Reading a minibinder interface on a DUF3368 domain-containing protein

The surface that our binder covers is mostly helical, with some adjoining loops. It is rich in acidic side chains, and among them lies a hydrophobic patch of isoleucine, valine, methionine and phenylalanine.

It belongs to our target, a DUF3368 domain-containing protein: MQLLISDANILIDLEEGELLNVFFRLPYQFKVPDILFVEELEEQHSHLIEMGLQLGELSEKTMMYAFQLNQRVNGPSMNDCFALALARQEACPILTGDEALRVLAKREAVVVMGTIWVVEQLILHNIITVAIAREAYEKMRSNGRRLPWHLAFSRLEHQD

We start from this 64-residue helical minibinder: QIQEHIKQTKQQILEVEAQMADLLARYRAGAGMSEEDYQHRMRTLDGRRRGLEMTLERLEYGAQ

Predicted complex (target, then binder):
């Protein structure tokens, strides 16, 4: 089963779009760095673990790489750098909608996908309908999430 | 160097603990902070401290 590393914002997007409960039905393993989870998710999102979210441990070498990434660039947080470094350690893609992290991931030769990709995967695997995806995007937008909405809705119009 | 990052992480833990002590002192002194706002801020700092403690543990194992 393909492993994907996620940042915190993808999970929050999915929660605000009321897709979190079906997200783990996708045929992937989803991990976040254990340190990221403790700092950013555990207090208000501890239920993610029983839903299927897994935690990833960075080796000491991977920790050092993450520190180097964080020192070289402005923009991505230390936890973003942990997520990217973990994706590199596991030789798998990263899920993020943050532009600064997307740019850094591409520079480090890590494949990147975002929230729109996840929604389209849910449609592709017949987990949600296009109508449900549209409602999810509307909920995300009304809750203040930032996506390229013209792209998201345009791609829904071309499903099928 | 790993030893430099160990030292920096230890210093960051001390800084967070000082911030937690300051937050508590200001709340008790009636800084106009609601109990809910205080608890949220304290839990955020505690999460930061715990993340740094995990970081430190991992760095110290790597240095053995």
């Amino acid at each position: 089963m393909q492993l994907l590393i996620s940042d915190a914002n993808i999970l929050i997007d999915l929660e605000e779009g009321e897709l979190l409960n079906v997200f783990f039905r996708l045929p992937y393993q989803f991990k976040v760095p254990d340190i990221l989870f403790v700092e950013e998710l555990e207090e208000q999102h501890s239920h993610l673990i029983e839903m299927g979210l897994q935690l990833g441990e960075l080796s000491e070498k991977t920790m050092m790489y993450a520190f180097q990434l964080n020192q070289r660039v402005n923009g991505p947080s230390m936890n973003d750098c942990f997520a990217l470094a973990l994706a590199r350690q596991e030789a798998c893609p990263i899920l993020t909608g943050d532009e600064a992290l997307r740019v850094l991931a591409k520079r480090e030769a890590v494949v990147v996908m975002g929230t729109i990709w996840v929604v389209e995967q849910l449609i592709l695997h017949n987990i949600i309908t296009v109508a449900i995806a549209r409602e999810a995007y509307e909920k995300m937008r009304s809750n203040g999430r930032r996506l390229p909405w013209h792209l998201a809705f345009s791609r829904l119009e071309h499903q099928d | 160097q790993i030893q430099e990052h160990i030292k920096q992480t230890k210093q960051q833990i001390l800084e967070v603990e000082a911030q937690m002590a300051d937050l508590l002192a200001r709340y008790r002194a009636g800084a106009g902070m609601s109990e809910e706002d205080y608890q949220h801020r304290m839990r955020t700092l505690d999460g930061r401290r715990r993340g740094l403690e995990m970081t430190l543990e991992r760095l110290e194992y790597g240095a053995q």

All the structures and outcomes we discuss are computed, so take them as plausible predictions that no experiment has checked. Each candidate is compared with its parent, the best design so far.

Gly51→Ala on the binder: predicted binding is far down against the parent. Gly51, in the binder's second helix, only grazes target Ile35 and Val38, and the variant cannot be placed reliably on the target. A methyl group may be hard to accommodate in this parent, so the glycine stays.

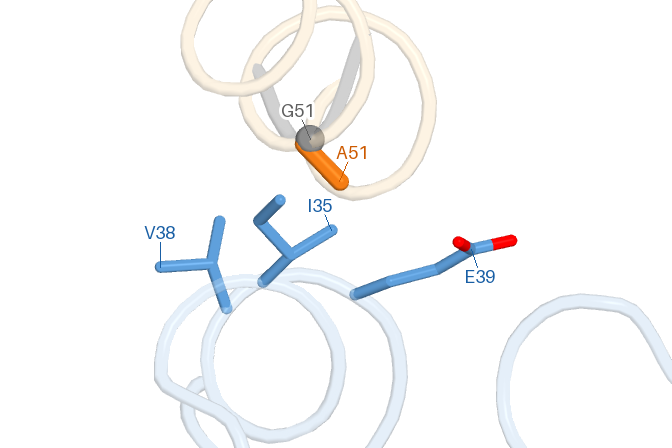
Gly51→Ala laid onto the parent's pose near target Ile35, Val38 and Glu39, with the old side chain gray, the new one orange and target residues blue. Dashes in these pictures mark polar contacts in a single prediction; only those that persist from model to model count as bonds in the text.

The Thr55→Leu variant shows poorer predicted binding. One turn along the same helix, binder Thr55 rests against target Met63, while leucine leaves no dependable model of the complex. The neighbourhood is hydrophobic, but leucine may be the wrong size or shape for it.

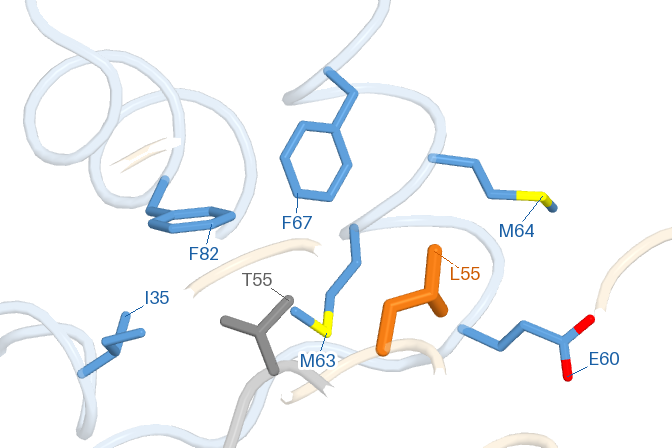
Thr55→Leu among target Ile35, Met63, Met64, Phe67 and Phe82.

We assess Arg50→Ile, and the binder is predicted to underperform the parent. Arg50, also in the second helix, lies against target Val38 and forms a salt bridge with target Glu42. Isoleucine cannot pair with an acid, which may be why its binding mode is uncertain.

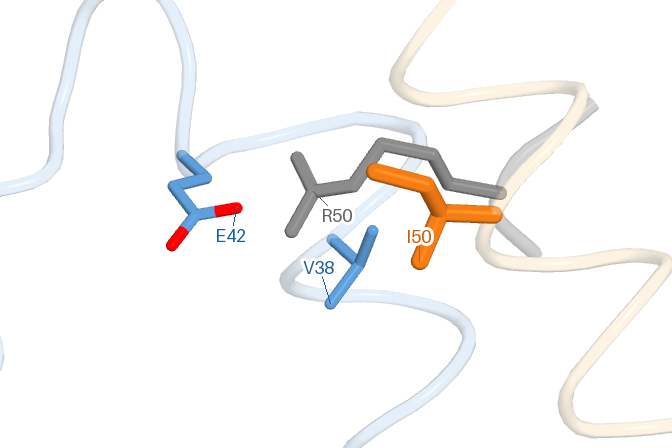
Arg50→Ile beside target Val38 and Glu42.

With Gly62→Ala, the binder is expected to associate more readily than the parent. Near the end of the second helix, glycine only brushes target Glu60, whereas alanine packs against it. Alanine also generally favors a helix, so both effects may help. Elsewhere, binder Arg58 gains contact with target Ile35 but loses its salt bridge to Glu57, and binder Ile2 and Thr55 leave target Glu60 and Met63, respectively. We carry Ala62 forward.

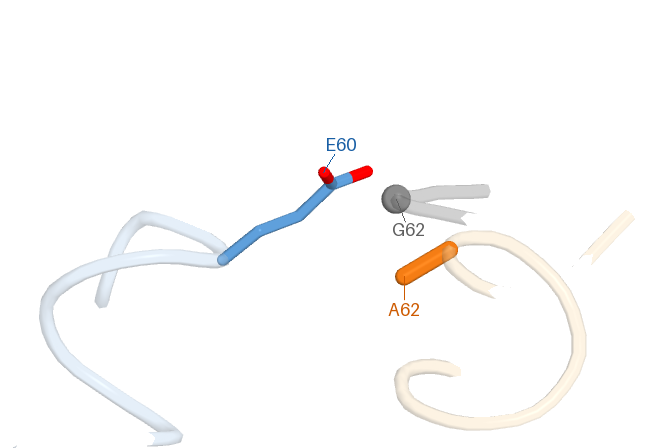
Gly62→Ala beside target Glu60.

If His5→Lys is built into this binder, the target is predicted to find it a looser partner. His5, in the first helix, sits against target Met64 and Phe67, and lysine keeps only Phe67. A flat ring probably covers this patch better than a flexible, charged chain.

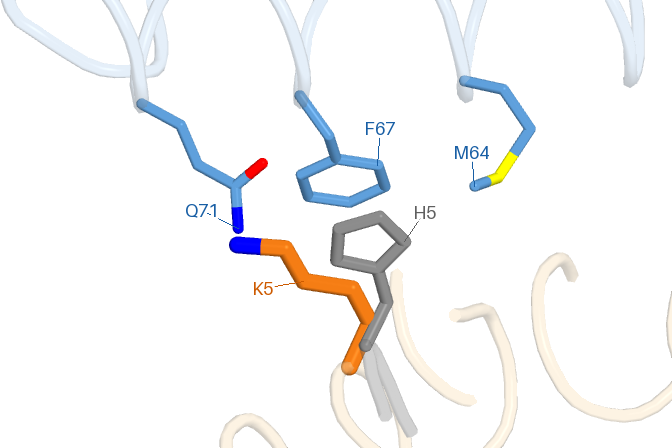
His5→Lys near target Met64, Phe67 and Gln71.

Thr55→Ser on the binder: computed binding is down against the parent. Here Thr55 leans on target Phe67, while serine merely skims target Ile35, Met63 and Phe82. Serine keeps the hydroxyl but lacks the methyl group, which suggests that the methyl does useful packing.

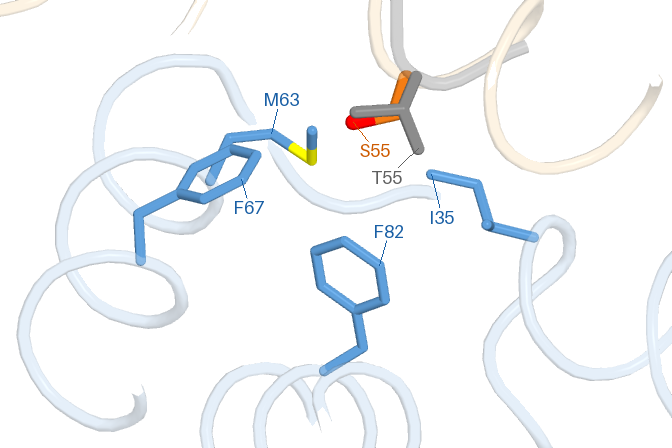
Thr55→Ser among target Ile35, Met63, Phe67 and Phe82.

The Thr55→Arg variant shows poorer modelled binding. Arginine keeps target Phe67, reaches Met78 and Phe82, and forms a salt bridge with Glu39. Binder Tyr61 also gains target Glu60, while binder His5 loses target Met64. Crowding a long, charged side chain into a hydrophobic spot perhaps costs more than the new contacts repay, and Thr55 stays.

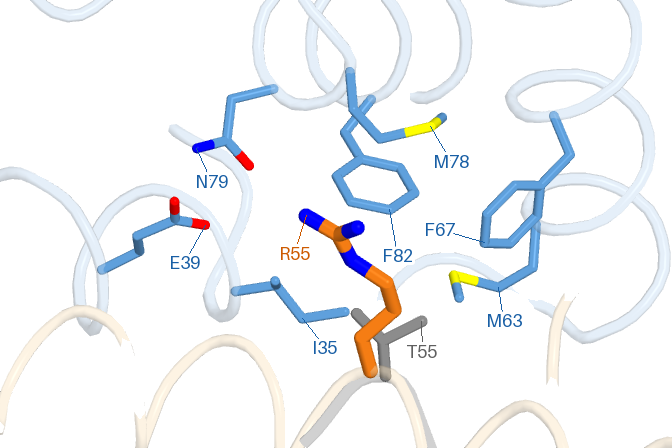
Thr55→Arg among target Glu39, Phe67, Met78 and Phe82.

We assess His40→Met, and the binder is predicted to perform much like the parent. His40, in the second helix, has only a glancing contact with target Gln44, and methionine finds no lasting one. Little seems to be at stake for either side chain, and we keep the parent.

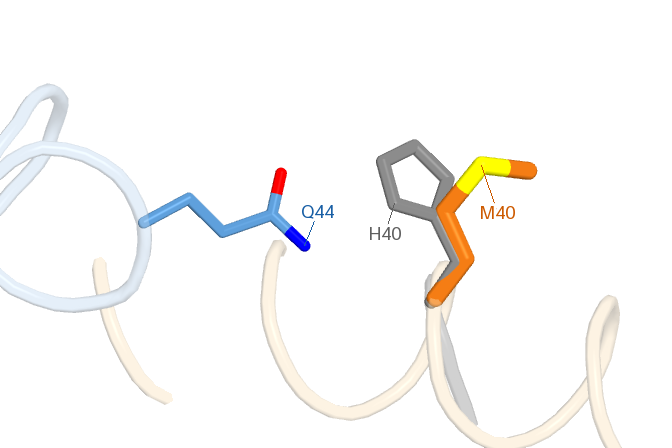
His40→Met near target Gln44.

With Arg50→Val, the binder is expected to associate far less readily than the parent. We give up the arginine that meets target Val38 and Glu42, and no trustworthy pose emerges. Like isoleucine, valine is uncharged and branches near the backbone, so lost charge pairing and a less stable helix could both contribute.

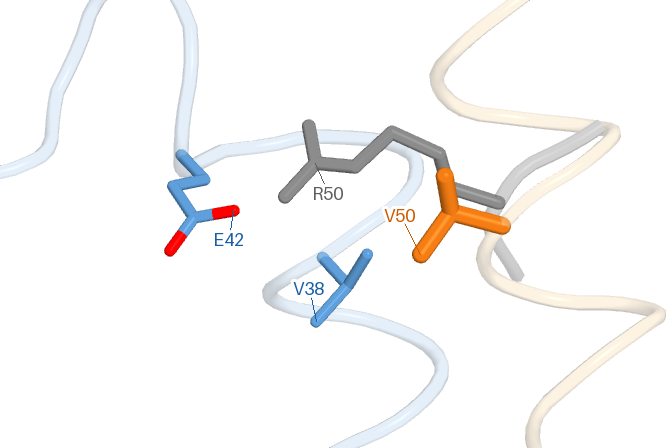
Arg50→Val beside target Val38 and Glu42.

If Tyr61→Arg is introduced, the target is predicted to find the binder a tighter partner. Tyr61, late in the second helix, has no persistent target contact, and arginine only just reaches target Glu57 and Glu60. Meanwhile binder His5 trades target Met64 for Gln71. With no new salt bridge, general attraction to the acidic surface is a plausible reason. Arg61 joins the parent.

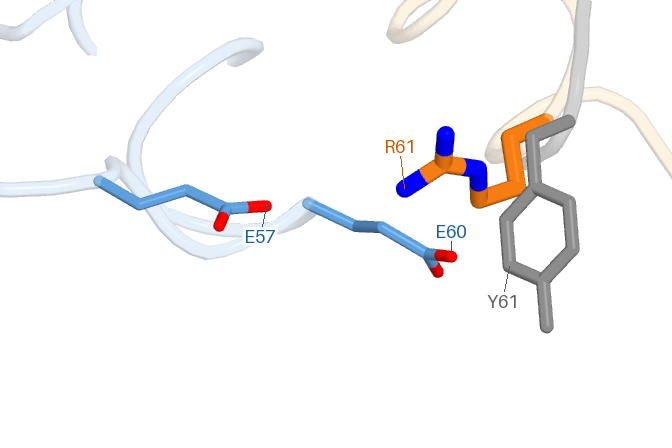
Tyr61→Arg near target Glu57 and Glu60.

Gly51→Ala on this newer binder: predicted binding is up against the parent. Glycine lightly touches target Ile35, Val38 and Glu39, whereas alanine settles against Glu39, and binder His5 lets go of target Gln71. Remember that this same change fared far worse before Ala62 and Arg61 were present. The contacts do not explain the reversal, but it warns us that a change's effect can depend on its background. We carry Ala51 forward.

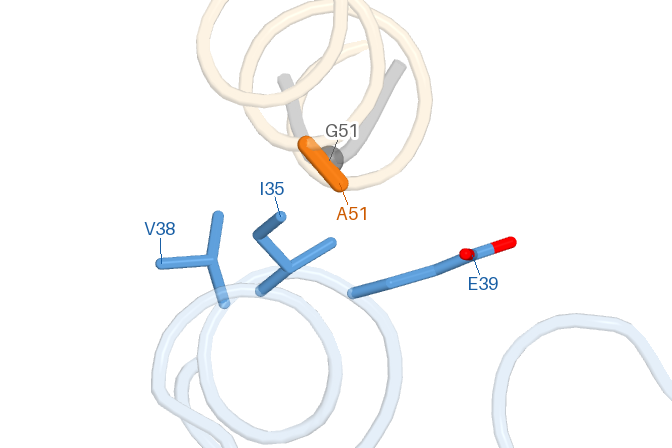
Gly51→Ala beside target Ile35, Val38 and Glu39.

The Leu59→Asp variant shows far poorer predicted binding. Leu59, in the second helix, packs against target Phe67, and with aspartate the complex has no convincing arrangement. The likely trouble is that a hydrophobic contact gives way to a negative charge, facing a target that is already acidic.

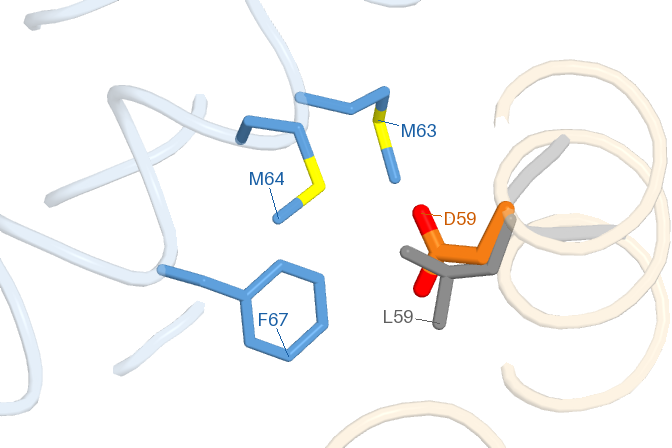
Leu59→Asp laid onto the parent's pose near target Met63, Met64 and Phe67.

We assess Arg58→Met, and the binder is predicted to underperform the parent by a wide margin. In this parent, Arg58 reaches from the second helix to form salt bridges with target Asp34 and Glu57, and lies against Ile35, Glu57 and Met63. The methionine variant finds no reliable placement, which suggests that a long hydrophobic chain cannot stand in for the charge.

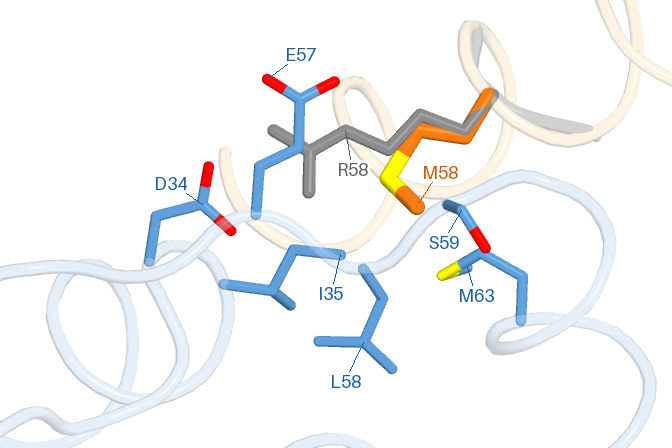
Arg58→Met laid onto the parent's pose near target Asp34, Ile35, Glu57 and Met63.

With Met54→Trp, the binder is expected to associate far less readily than the parent. At this second-helix position, both side chains meet target Asp34, Ile35 and Val38, so the contacts alone give no explanation. Flexible methionine may fit a space where a bulky, rigid ring is strained.

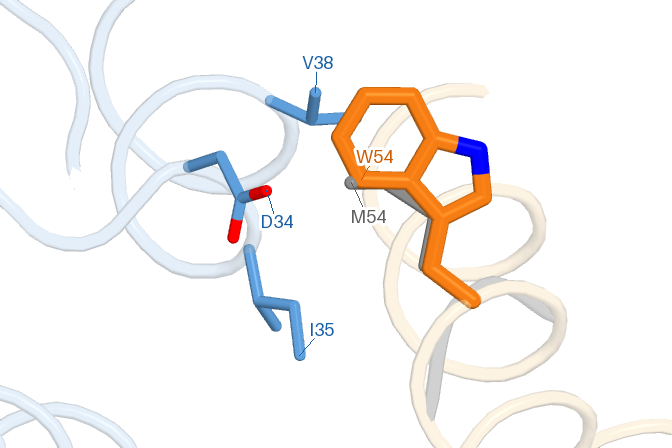
Met54→Trp beside target Asp34, Ile35 and Val38.

If Arg58→Lys is built in, the target is predicted to find the binder a looser partner. Lysine retains the salt bridge to target Asp34 and the packing against Ile35 and Met63, but loses Glu57 altogether, while binder His5 regains target Gln71. The penalty is smaller than for methionine, so charge appears to do part of the job, with arginine's longer reach and broader tip adding to it.

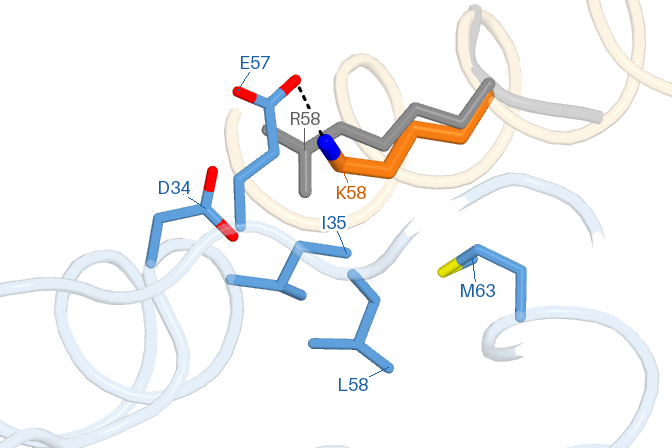
Arg58→Lys among target Asp34, Ile35, Glu57 and Met63.

His5→Trp on the binder: computed binding is up against the parent. Tryptophan keeps histidine's contacts with target Met64 and Phe67 and extends to Gln68 and Gln71, while binder His40 now rests on target Gln44. Together with the lysine result, this suggests that a broad aromatic face suits this stretch of target helix. We keep Trp5.

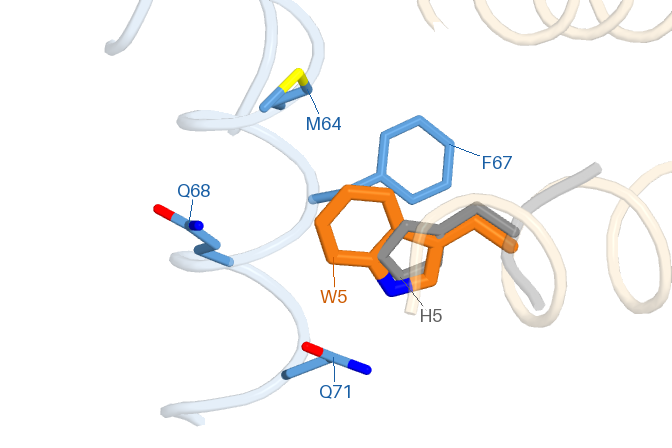
His5→Trp beside target Met64, Phe67, Gln68 and Gln71.

The best design overall carries His5→Trp/Gly51→Ala/Tyr61→Arg/Gly62→Ala. Its interface is modelled with confidence, and its predicted binding is far better than that of the start.

Here is its sequence: QIQEWIKQTKQQILEVEAQMADLLARYRAGAGMSEEDYQHRMRTLDGRRRALEMTLERLERAAQ

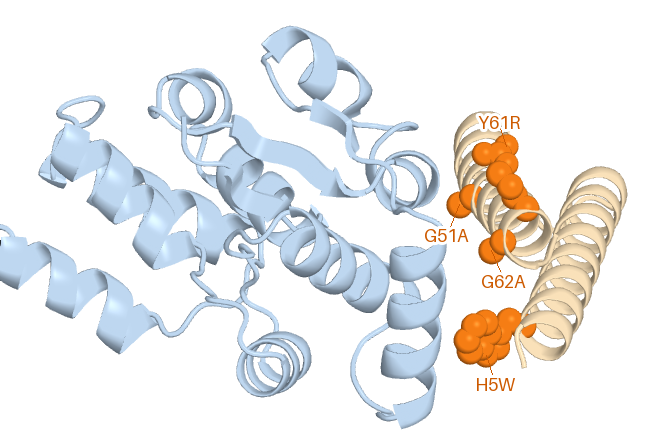
The whole final complex, with the target pale blue, the binder pale orange and the side chains that differ from the start as orange spheres.

So what does this target want? The predictions favor positive charges arranged around a closely fitted hydrophobic centre. Binder Arg50 pairs with target Glu42, and binder Arg58 pairs with target Asp34 while touching Glu57. Binder Arg43 and Arg48 pair with target Glu43 and Glu39, though neither was varied, and arginine is preferred to tyrosine at binder position 61 even without a firm contact.

For packing, the predictions favor a binder with a large aromatic ring at position 5, flexible methionine at 54, compact threonine at 55 and leucine at 59, with all but the methionine gathered on target Phe67. Alanine suits position 62, and suits 51 in the background containing Ala62 and Arg61. They argue against removing the charge at binder positions 50 or 58, placing an acid at 59 or lysine at 5, and adding bulk at 54 or 55, even when the larger side chain appears to touch more of the target.